The target is the arsenate-mycothiol transferase ArsC1.

Target sequence: MSTRPEVLFVCVHNAGRSQMAAALLRHHSLGRVVVRSAGSEPAEKVNPAAAQALAEWGLDITAEVPVKLATEDVEASDVVITMGCGDTCPVFPGKRYLDWQLDDPAGRPVDAVRPIRDEIDRRVRTLLAELLD

Starting antibody Fv, numbered sequentially along each chain: VH: QVQLVQSGAEVKKPGSSVKVSCKASGYTFKSALLEWVRQAPGQGLEWMGIISPFSGNTDYNQRFKGRVTITADESTSTAYMELSSLRSEDTAVYYCARRDGRRQTYLDLWGQGTLVTVSS VL: DIVMTQTPLSLSVTPGQPASISCRSSQSLLQSLGINYLHWYLQKPGQSPQLLIYEASNRASGVPDRFSGSGSGTDFTLKISRVEAEDVGVYYCMQSFQFPFTFGQGTKLEIK

The predicted pose of the binder on its target:
Amino acid sequence: MSTRPEVLFVCVHNAGRSQMAAALLRHHSLGRVVVRSAGSEPAEKVNPAAAQALAEWGLDITAEVPVKLATEDVEASDVVITMGCGDTCPVFPGKRYLDWQLDDPAGRPVDAVRPIRDEIDRRVRTLLAELLD
Amino acid sequence: QVQLVQSGAEVKKPGSSVKVSCKASGYTFKSALLEWVRQAPGQGLEWMGIISPFSGNTDYNQRFKGRVTITADESTSTAYMELSSLRSEDTAVYYCARRDGRRQTYLDLWGQGTLVTVSS
Amino acid sequence: DIVMTQTPLSLSVTPGQPASISCRSSQSLLQSLGINYLHWYLQKPGQSPQLLIYEASNRASGVPDRFSGSGSGTDFTLKISRVEAEDVGVYYCMQSFQFPFTFGQGTKLEIK
């Protein structure tokens, strides 16, 4: 079987939650998972507090550019994980859809973002174990 | 200023082990993956394995059958590759290389290489 | 393991003439949204390998535009539109589609 599971993380802005999840999954998986992220209403840049929270763990997302969710991204993915973007995600047969109920880091200082980062990391590690099983 | 600097050349006897270091500078050590590739004299390139300095996770080429161990020390921004039970066929230049942390598809930075000579 | 086959294994070129190197993989390197996990490296004499082309067709930073990559799936080509003396070395294709990552045998480019 293939081979490379394909995971899409979607939040509203593609600046905080989905960016943190994507970076964490990329690093934990050693590139064994194809990881994408997108936003229903993408921001102009990555959330600075989210970037700082990941930088405390040695991960750098400052060069990432938020992008608009496209139907093609959903269609290409094996697993689609929504993180507060509601009903904007098209549904295709044979795909696994998860909704991770996570606080929005937008406008929050870094000490409020750290718990969000920590929960994302826990969920990403669990997801990865399931994907590589 | 962004670079990977490896330890110096080594001469080893068959049956021993070698541990090659790779010190990263000019970038955040945990932000990228590090891989090891070797090249026997006059031969092509052979991938040995990979580590995430962030997670500590590794994966190895099965051709080495458990003889290779890759580690990372974040306090010194240094990765290590240890090859045990050395044979004359292990004579090679050993490279560490960085995989682009954002796209994670290709090797964008290489160390200078470390010659390991295995001779009786 | 994915086998990477390069042709030719050796190439002797008069300066200013074009050169072309083929790389074939034993299975497709194309990801579902059009990314090919195929890369080209150059190892100049006495040096470490350096990235030339990533994801089949994208030139790495600082690589002259006389280098181009093309192809998809299992068949890939590296072209040099006008070979220069500094282009001497061994060219490798590499797949990063699945572990273990593998390289082609190399193509040695020499100046005639």
């Amino acid at each position: 079987m293939s081979t490379r599971p394909e995971v899409l993380f979607v939040c509203v802005h593609n600046a905080g939650r989905s960016q943190m999840a994507a970076a964490l999954l990329r690093h934990h998986s050693l590139g064994r998972v194809v990881v994408r992220s997108a936003g229903s209403e993408p921001a102009e840049k990555v959330n600075p507090a989210a970037a700082q929270a990941l930088a405390e763990w040695g991960l750098d997302i400052t060069a990432e550019v938020p992008v608009k969710l496209a139907t093609e991204d959903v269609e290409a993915s094996d697993v689609v994980i929504t993180m507060g973007c509601g009903d904007t995600c098209p549904v295709f047969p044979g795909k696994r859809y998860l909704d991770w109920q996570l606080d929005d880091p937008a406008g929050r200082p870094v000490d409020a973002v750290r718990p969000i980062r920590d929960e994302i990391d826990r969920r990403v590690r669990t997801l990865l174990a399931e994907l590589l099983d | 200023q962004v670079q990977l600097v490896q330890s110096g050349a080594e001469v080893k006897k068959p049956g021993s082990s070698v541990k090659v270091s790779c010190k990263a500078s000019g970038y955040t050590f945990k932000s990228a993956l590090l891989e090891w590739v070797r090249q026997a004299p006059g031969q092509g390139l052979e991938w040995m394995g990979i580590i995430s300095p962030f997670s500590g996770n590794t994966d190895y080429n099965q051709r080495f059958k458990g003889r290779v161990t890759i580690t990372a020390d974040e306090s010194t921004s240094t990765a290590y590759m240890e090859l045990s039970s050395l044979r004359s066929e292990d004579t090679a230049v050993y490279y560490c290389a960085r995989r682009d942390g954002r796209r994670q598809t290709y090797l964008d930075l290489w160390g200078q290489g470390t010659l390991v000579t295995v001779s009786s | 393991d994915i086998v990477m086959t390069q042709t030719p294994l050796s190439l002797s070129v008069t300066p200013g003439q074009p050169a072309s190197i083929s790389c074939r993989s034993s299975q497709s390197l194309l990801q579902s949204l059009g990314i090919n996990y195929l890369h080209w490296y150059l190892q100049k004499p006495g040096q470490s390998p350096q990235l030339l082309i990533y994801e089949a067709s994208n030139r790495a930073s600082g690589v002259p535009d006389r280098f181009s990559g093309s192809g998809s799936g299992t068949d890939f080509t590296l072209k040099i539109s006008r070979v220069e003396a500094e282009d001497v070395g061994v060219y490798y294709c590499m797949q990063s589609f699945q572990f273990p990552f593998t390289f082609g045998q190399g193509t040695k480019l020499e100046i005639k």

All structures and outcomes here are computed predictions, and none has been confirmed by experiment.

Q: What does heavy-chain N57->M, in CDR-H2, do?

A: It is predicted to impair binding severely, so the starting design remains the parent. The asparagine hydrogen-bonds to the backbone of target H28 and rests against target L30. With methionine, the antibody can no longer be placed reliably on the target. Methionine could still offer a nonpolar surface to the leucine, but it lacks the amide, which suggests that the hydrogen bond matters.

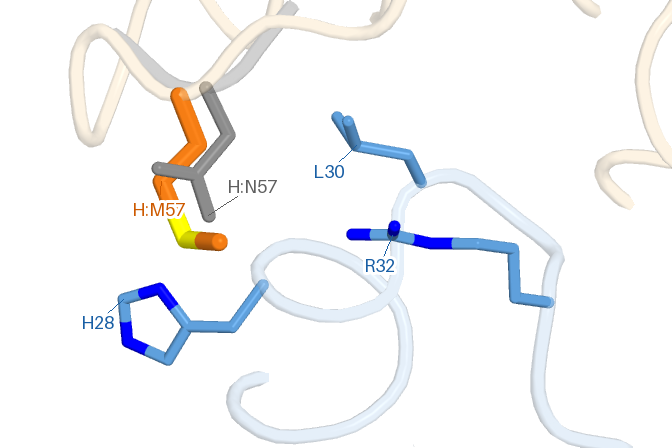
Heavy-chain N57->M, with the old side chain in gray, the new one in orange, and target H28, L30 and R32 in blue. Each close-up shows one of several predicted models, with close polar atoms joined by dashes; some don't hold up in repeat predictions, and the text doesn't count them.

Q: How does light-chain Y37->F, in CDR-L1, fare?

A: The mutant scores far below the parent and is dropped. The tyrosine lies against target R4, whereas the phenylalanine version yields no dependable model of the complex. Only the hydroxyl has been removed. A polar ring edge may suit the charged arginine, although no specific hydrogen bond is seen that would account for so large an effect.

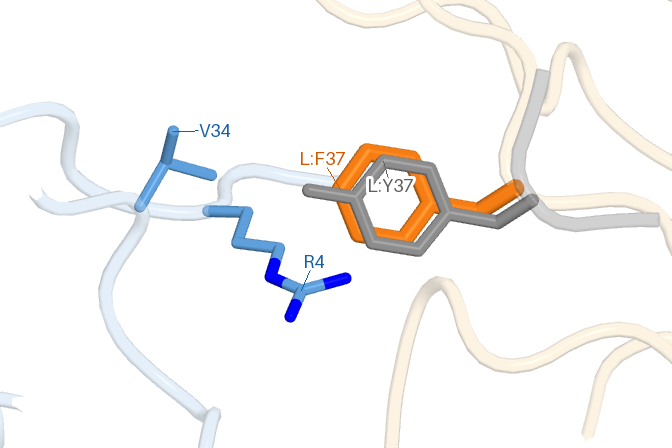
Light-chain Y37->F, shown with target R4 and V34.

Q: What follows from heavy-chain F54->T, in CDR-H2?

A: This mutation is predicted to be strongly deleterious and is not kept. The phenylalanine ring nestles among target L24, H27, H28, W57 and L59, a patch of aliphatic and aromatic side chains. The mutant has no clear binding position. Threonine is probably too small and too polar to take over from the ring.

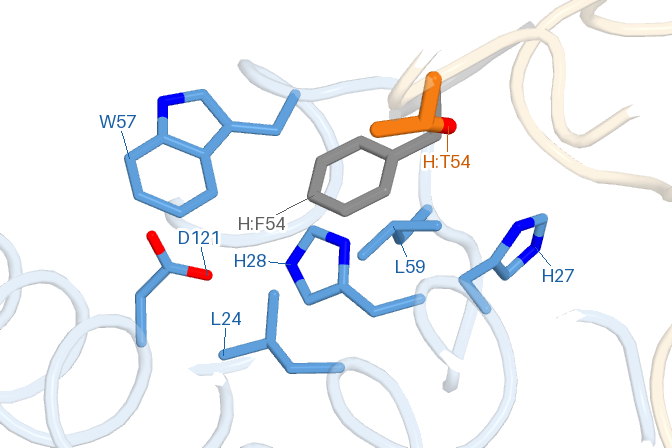
Heavy-chain F54->T amid target L24, H27, H28, W57 and L59.

Q: What is the effect of light-chain Q31->W, in CDR-L1?

A: It is predicted to weaken binding, and the parent stays. Glutamine touches target V34. Tryptophan keeps that contact, spreads onto target T3, R4 and E6, and hydrogen-bonds to that glutamate. Elsewhere, heavy-chain R102 loses touch with target A63. The bulky ring may shift the overall fit, but the contacts do not clearly explain the decline. Touching more of the target need not make a better design.

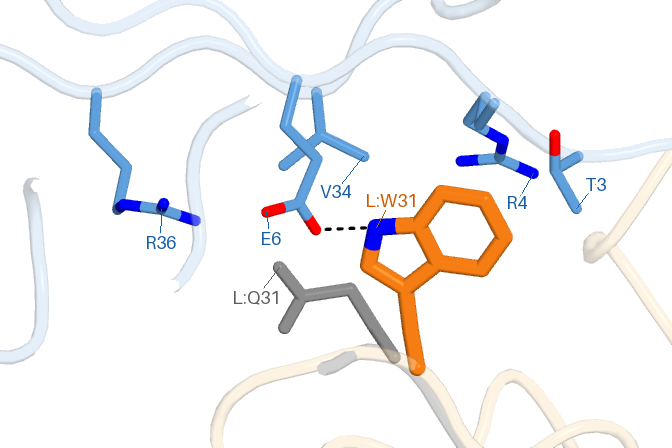
Light-chain Q31->W with target T3, R4, E6, V34 and R36.

Q: How does heavy-chain D59->E, in CDR-H2, compare with the parent?

A: It scores far below the parent and is discarded. The aspartate forms a salt bridge with target R32, while the glutamate mutant gives no trustworthy bound arrangement. The charge is unchanged, so the trouble may lie in carrying it one methylene farther out, where a carboxylate could be hard to accommodate.

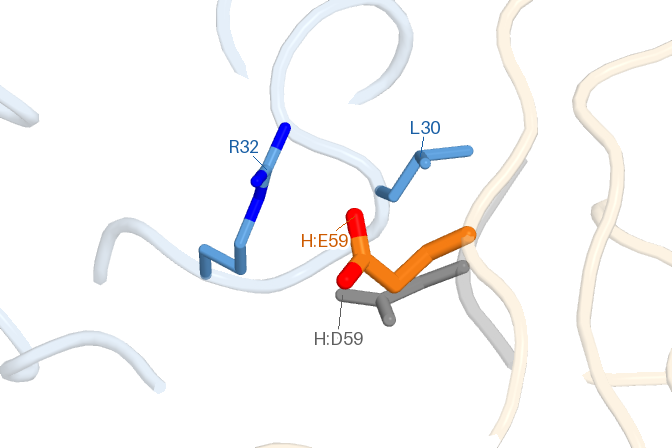
Heavy-chain D59->E beside target L30 and R32.

Q: What happens with heavy-chain S55->T, in the same loop?

A: Binding is predicted to weaken greatly, so serine stays. It sits against target H28, and once it becomes threonine the antibody's placement is uncertain. Threonine keeps the hydroxyl but adds a methyl branch next to the backbone, which may crowd the histidine or distort the turn that presents heavy-chain F54.

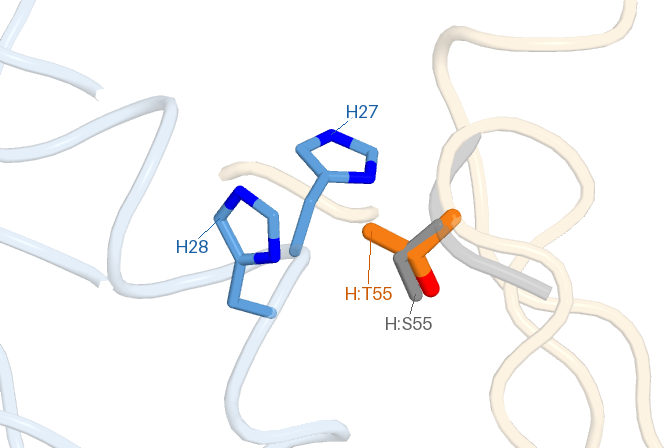
Heavy-chain S55->T next to target H27 and H28.

Q: What about heavy-chain T28->I, in CDR-H1?

A: It is predicted to improve binding, and this mutant becomes the parent. Both the old and the new residue lie against target G58. Glycine leaves its backbone exposed, and the larger, nonpolar isoleucine may cover that surface better while keeping threonine's branched shape. This is an inference, since the contact partner does not change.

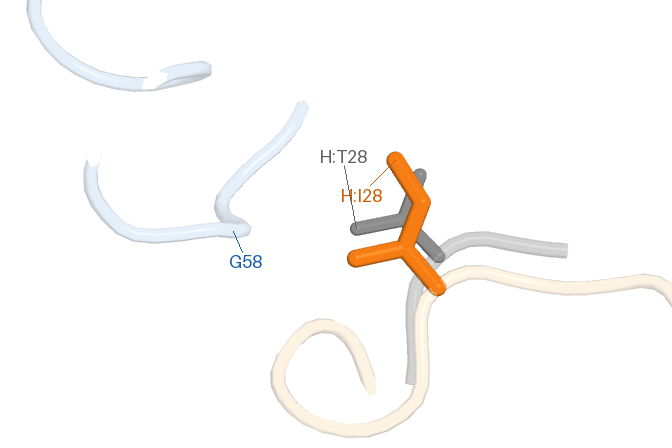
Heavy-chain T28->I with target G58.

Q: With heavy-chain I28 in place, what does heavy-chain F54->R do?

A: The mutation is predicted to impair binding sharply and is rejected. In the parent, the ring still meets target L24, H27, H28, W57 and L59, but no reliable complex emerges with arginine. This side chain is large, yet flexible and charged. Taken with the threonine result, that suggests the patch prefers a broad nonpolar face and that size alone is not enough.

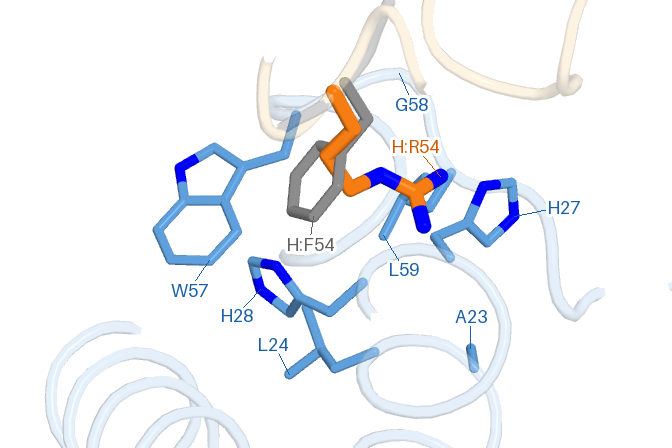
Heavy-chain F54->R, laid onto the parent's pose, with target residues including L24, H27, H28, W57 and L59.

Q: How does heavy-chain N57->T turn out?

A: It is predicted to be highly deleterious, leaving the parent unchanged. Threonine still touches target L30 but loses asparagine's hydrogen bond to the backbone of target H28. New hydrogen bonds, from heavy-chain R102 to the backbone of target A63 and from heavy-chain Q104 to target H27, do not compensate. Like methionine, threonine lacks the amide, so both results point to the reach and geometry of that group.

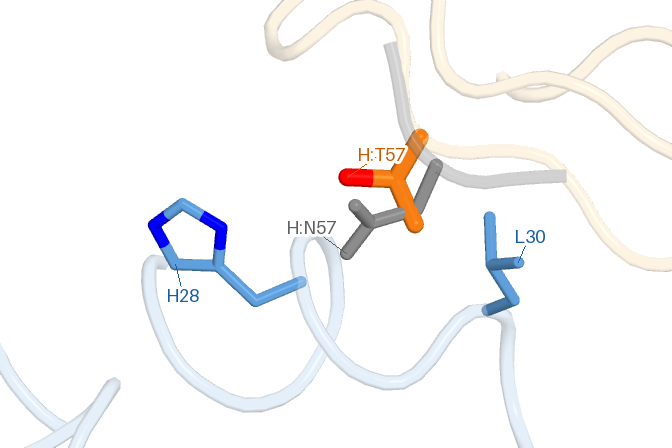
Heavy-chain N57->T alongside target H28 and L30.

Q: What comes of light-chain I35->L, in CDR-L1?

A: This mutant scores above the parent and replaces it. Neither side chain makes a lasting contact with the target, and elsewhere heavy-chain I50 loses its contact with target L30, so the contacts do not explain the gain. Moving the side chain's branch point might help the loop settle and position its neighbors.

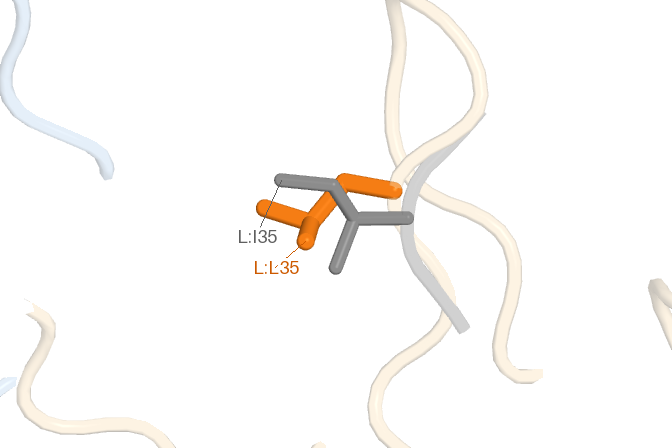
Light-chain I35->L, with no target residue near enough to be drawn.

Q: What is predicted for heavy-chain S31->H, in CDR-H1?

A: It is predicted to weaken binding drastically and is not carried forward. The serine's backbone hydrogen-bonds to the backbone of target G58, while the histidine mutant has no well-defined position on the target. Histidine could make the same bond in principle, but its ring may not fit where the two backbones come so close.

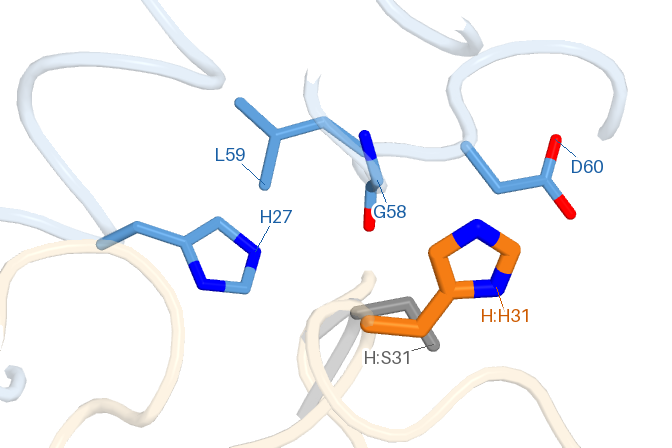
Heavy-chain S31->H with target H27, G58, L59 and D60.

Q: Where does heavy-chain L33->S, also in CDR-H1, leave the design?

A: The mutation is predicted to be about neutral, and the parent is retained. Leucine presses against target L30, which serine only grazes. Heavy-chain I50 regains contact with that target leucine, while heavy-chain K30 parts from target G58 and heavy-chain Q104 loses its packing and hydrogen bond at target G31. Neighboring residues may cover target L30 well enough to offset the smaller side chain.

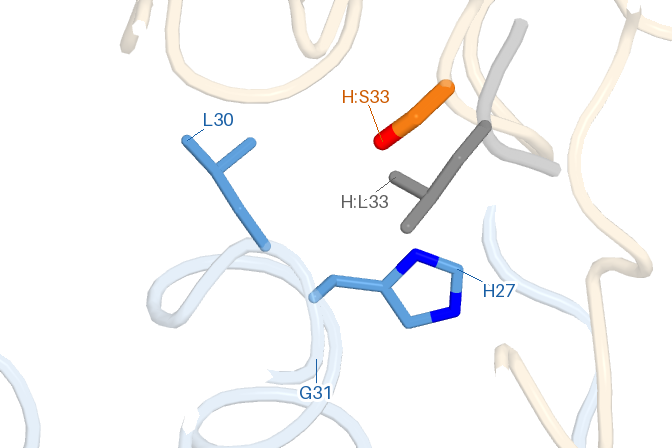
Heavy-chain L33->S near target H27, L30 and G31.

Q: How does the design respond to light-chain S96->I, in CDR-L3?

A: The mutant scores far below the parent and is set aside. The backbone hydrogen bond from this position to target R4 survives. However, light-chain Q31 loses its hydrogen bond and packing with target E6, and light-chain S32 loses its hydrogen bond to target R36. Meanwhile, heavy-chain K30 gains a hydrogen bond to the backbone of target W57, heavy-chain I50 meets target L30, and heavy-chain R102 pairs with target D60. The bulkier isoleucine may displace CDR-L1 at a cost these gains cannot repay.

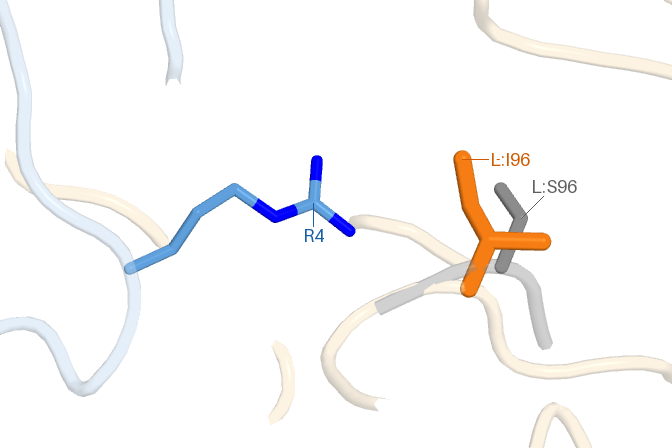
Light-chain S96->I with target R4.

Q: What does heavy-chain R103->G, in CDR-H3, do?

A: It is predicted to strengthen binding and gives the new parent. The arginine has no persistent target contact, and glycine only brushes target R26. Around it, the backbone of heavy-chain G101 gains a hydrogen bond to target H27, heavy-chain R102 trades contact with target A63 for a salt bridge to target D60, and heavy-chain I50 returns to target L30. Heavy-chain S31 loses its backbone bond to target G58, and heavy-chain Q104 leaves target R26. Glycine may let the loop bend into a better fit, and removing a positive charge near a target arginine may also help.

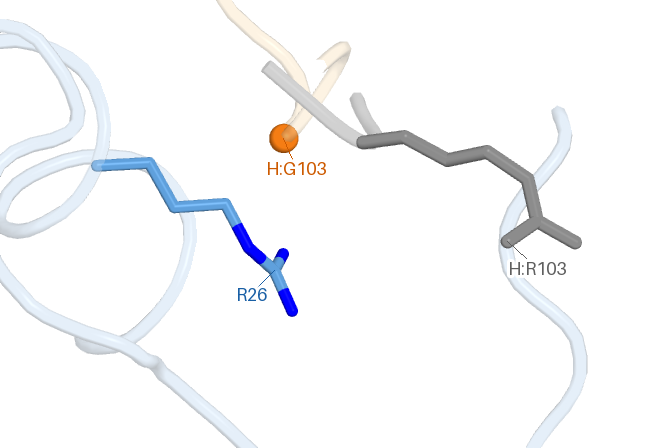
Heavy-chain R103->G beside target R26.

Q: How does heavy-chain D59->L fare?

A: It scores about level with the parent, which is kept. The salt bridge to target R32 disappears, and leucine only skims target L30 and R32. Heavy-chain S31 recovers its backbone bond to target G58, and light-chain Q31 its hydrogen bond to target E6. Heavy-chain R102 loses its salt bridge to target D60, and light-chain F97 its packing against target R4. The bridge to target R32 thus seems dispensable in this parent, so the earlier glutamate result may reflect a misplaced charge more than a missing bridge.

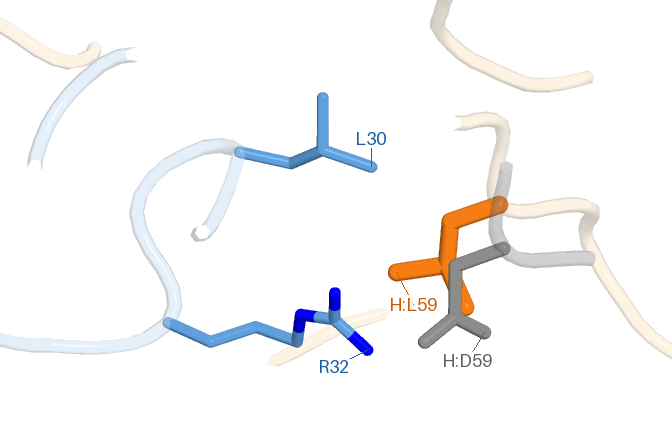
Heavy-chain D59->L with target L30 and R32.

The best design overall carries heavy-chain T28->I, light-chain I35->L and heavy-chain R103->G, and it scores far above the starting antibody.

Final sequence: VH: QVQLVQSGAEVKKPGSSVKVSCKASGYIFKSALLEWVRQAPGQGLEWMGIISPFSGNTDYNQRFKGRVTITADESTSTAYMELSSLRSEDTAVYYCARRDGRGQTYLDLWGQGTLVTVSS VL: DIVMTQTPLSLSVTPGQPASISCRSSQSLLQSLGLNYLHWYLQKPGQSPQLLIYEASNRASGVPDRFSGSGSGTDFTLKISRVEAEDVGVYYCMQSFQFPFTFGQGTKLEIK

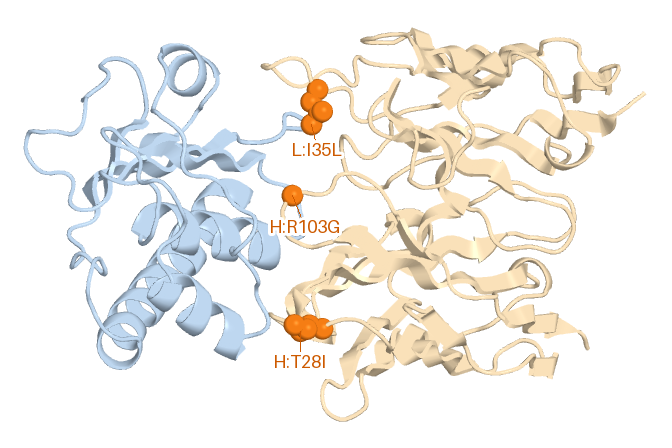
The whole final complex, with the target in pale blue, the antibody in pale orange, and the side chains that differ from the start as orange spheres.

Against ArsC1, the predictions favor a closely fitted CDR-H2. That means an aromatic ring at heavy-chain 54 for the patch around target L24, H27, H28, W57 and L59, a small serine at heavy-chain 55, and asparagine at heavy-chain 57 to reach the backbone of target H28. Around target R4, they favor tyrosine at light-chain 37 and serine at light-chain 96. The predicted gains come from nonpolar isoleucine at heavy-chain 28 over target G58, and from leucine at light-chain 35 and glycine at heavy-chain 103, which probably act through loop shape. There is some latitude at heavy-chain 33, which tolerates serine, and at heavy-chain 59, which accepts aspartate or leucine.

The predictions disfavor extra bulk at heavy-chain 31 and 55 and at light-chain 31 and 96, as well as polar or charged replacements for heavy-chain F54. They also argue against assuming that a similar side chain is safe, since phenylalanine at light-chain 37, threonine at heavy-chain 55 and glutamate at heavy-chain 59 are each predicted to weaken binding greatly.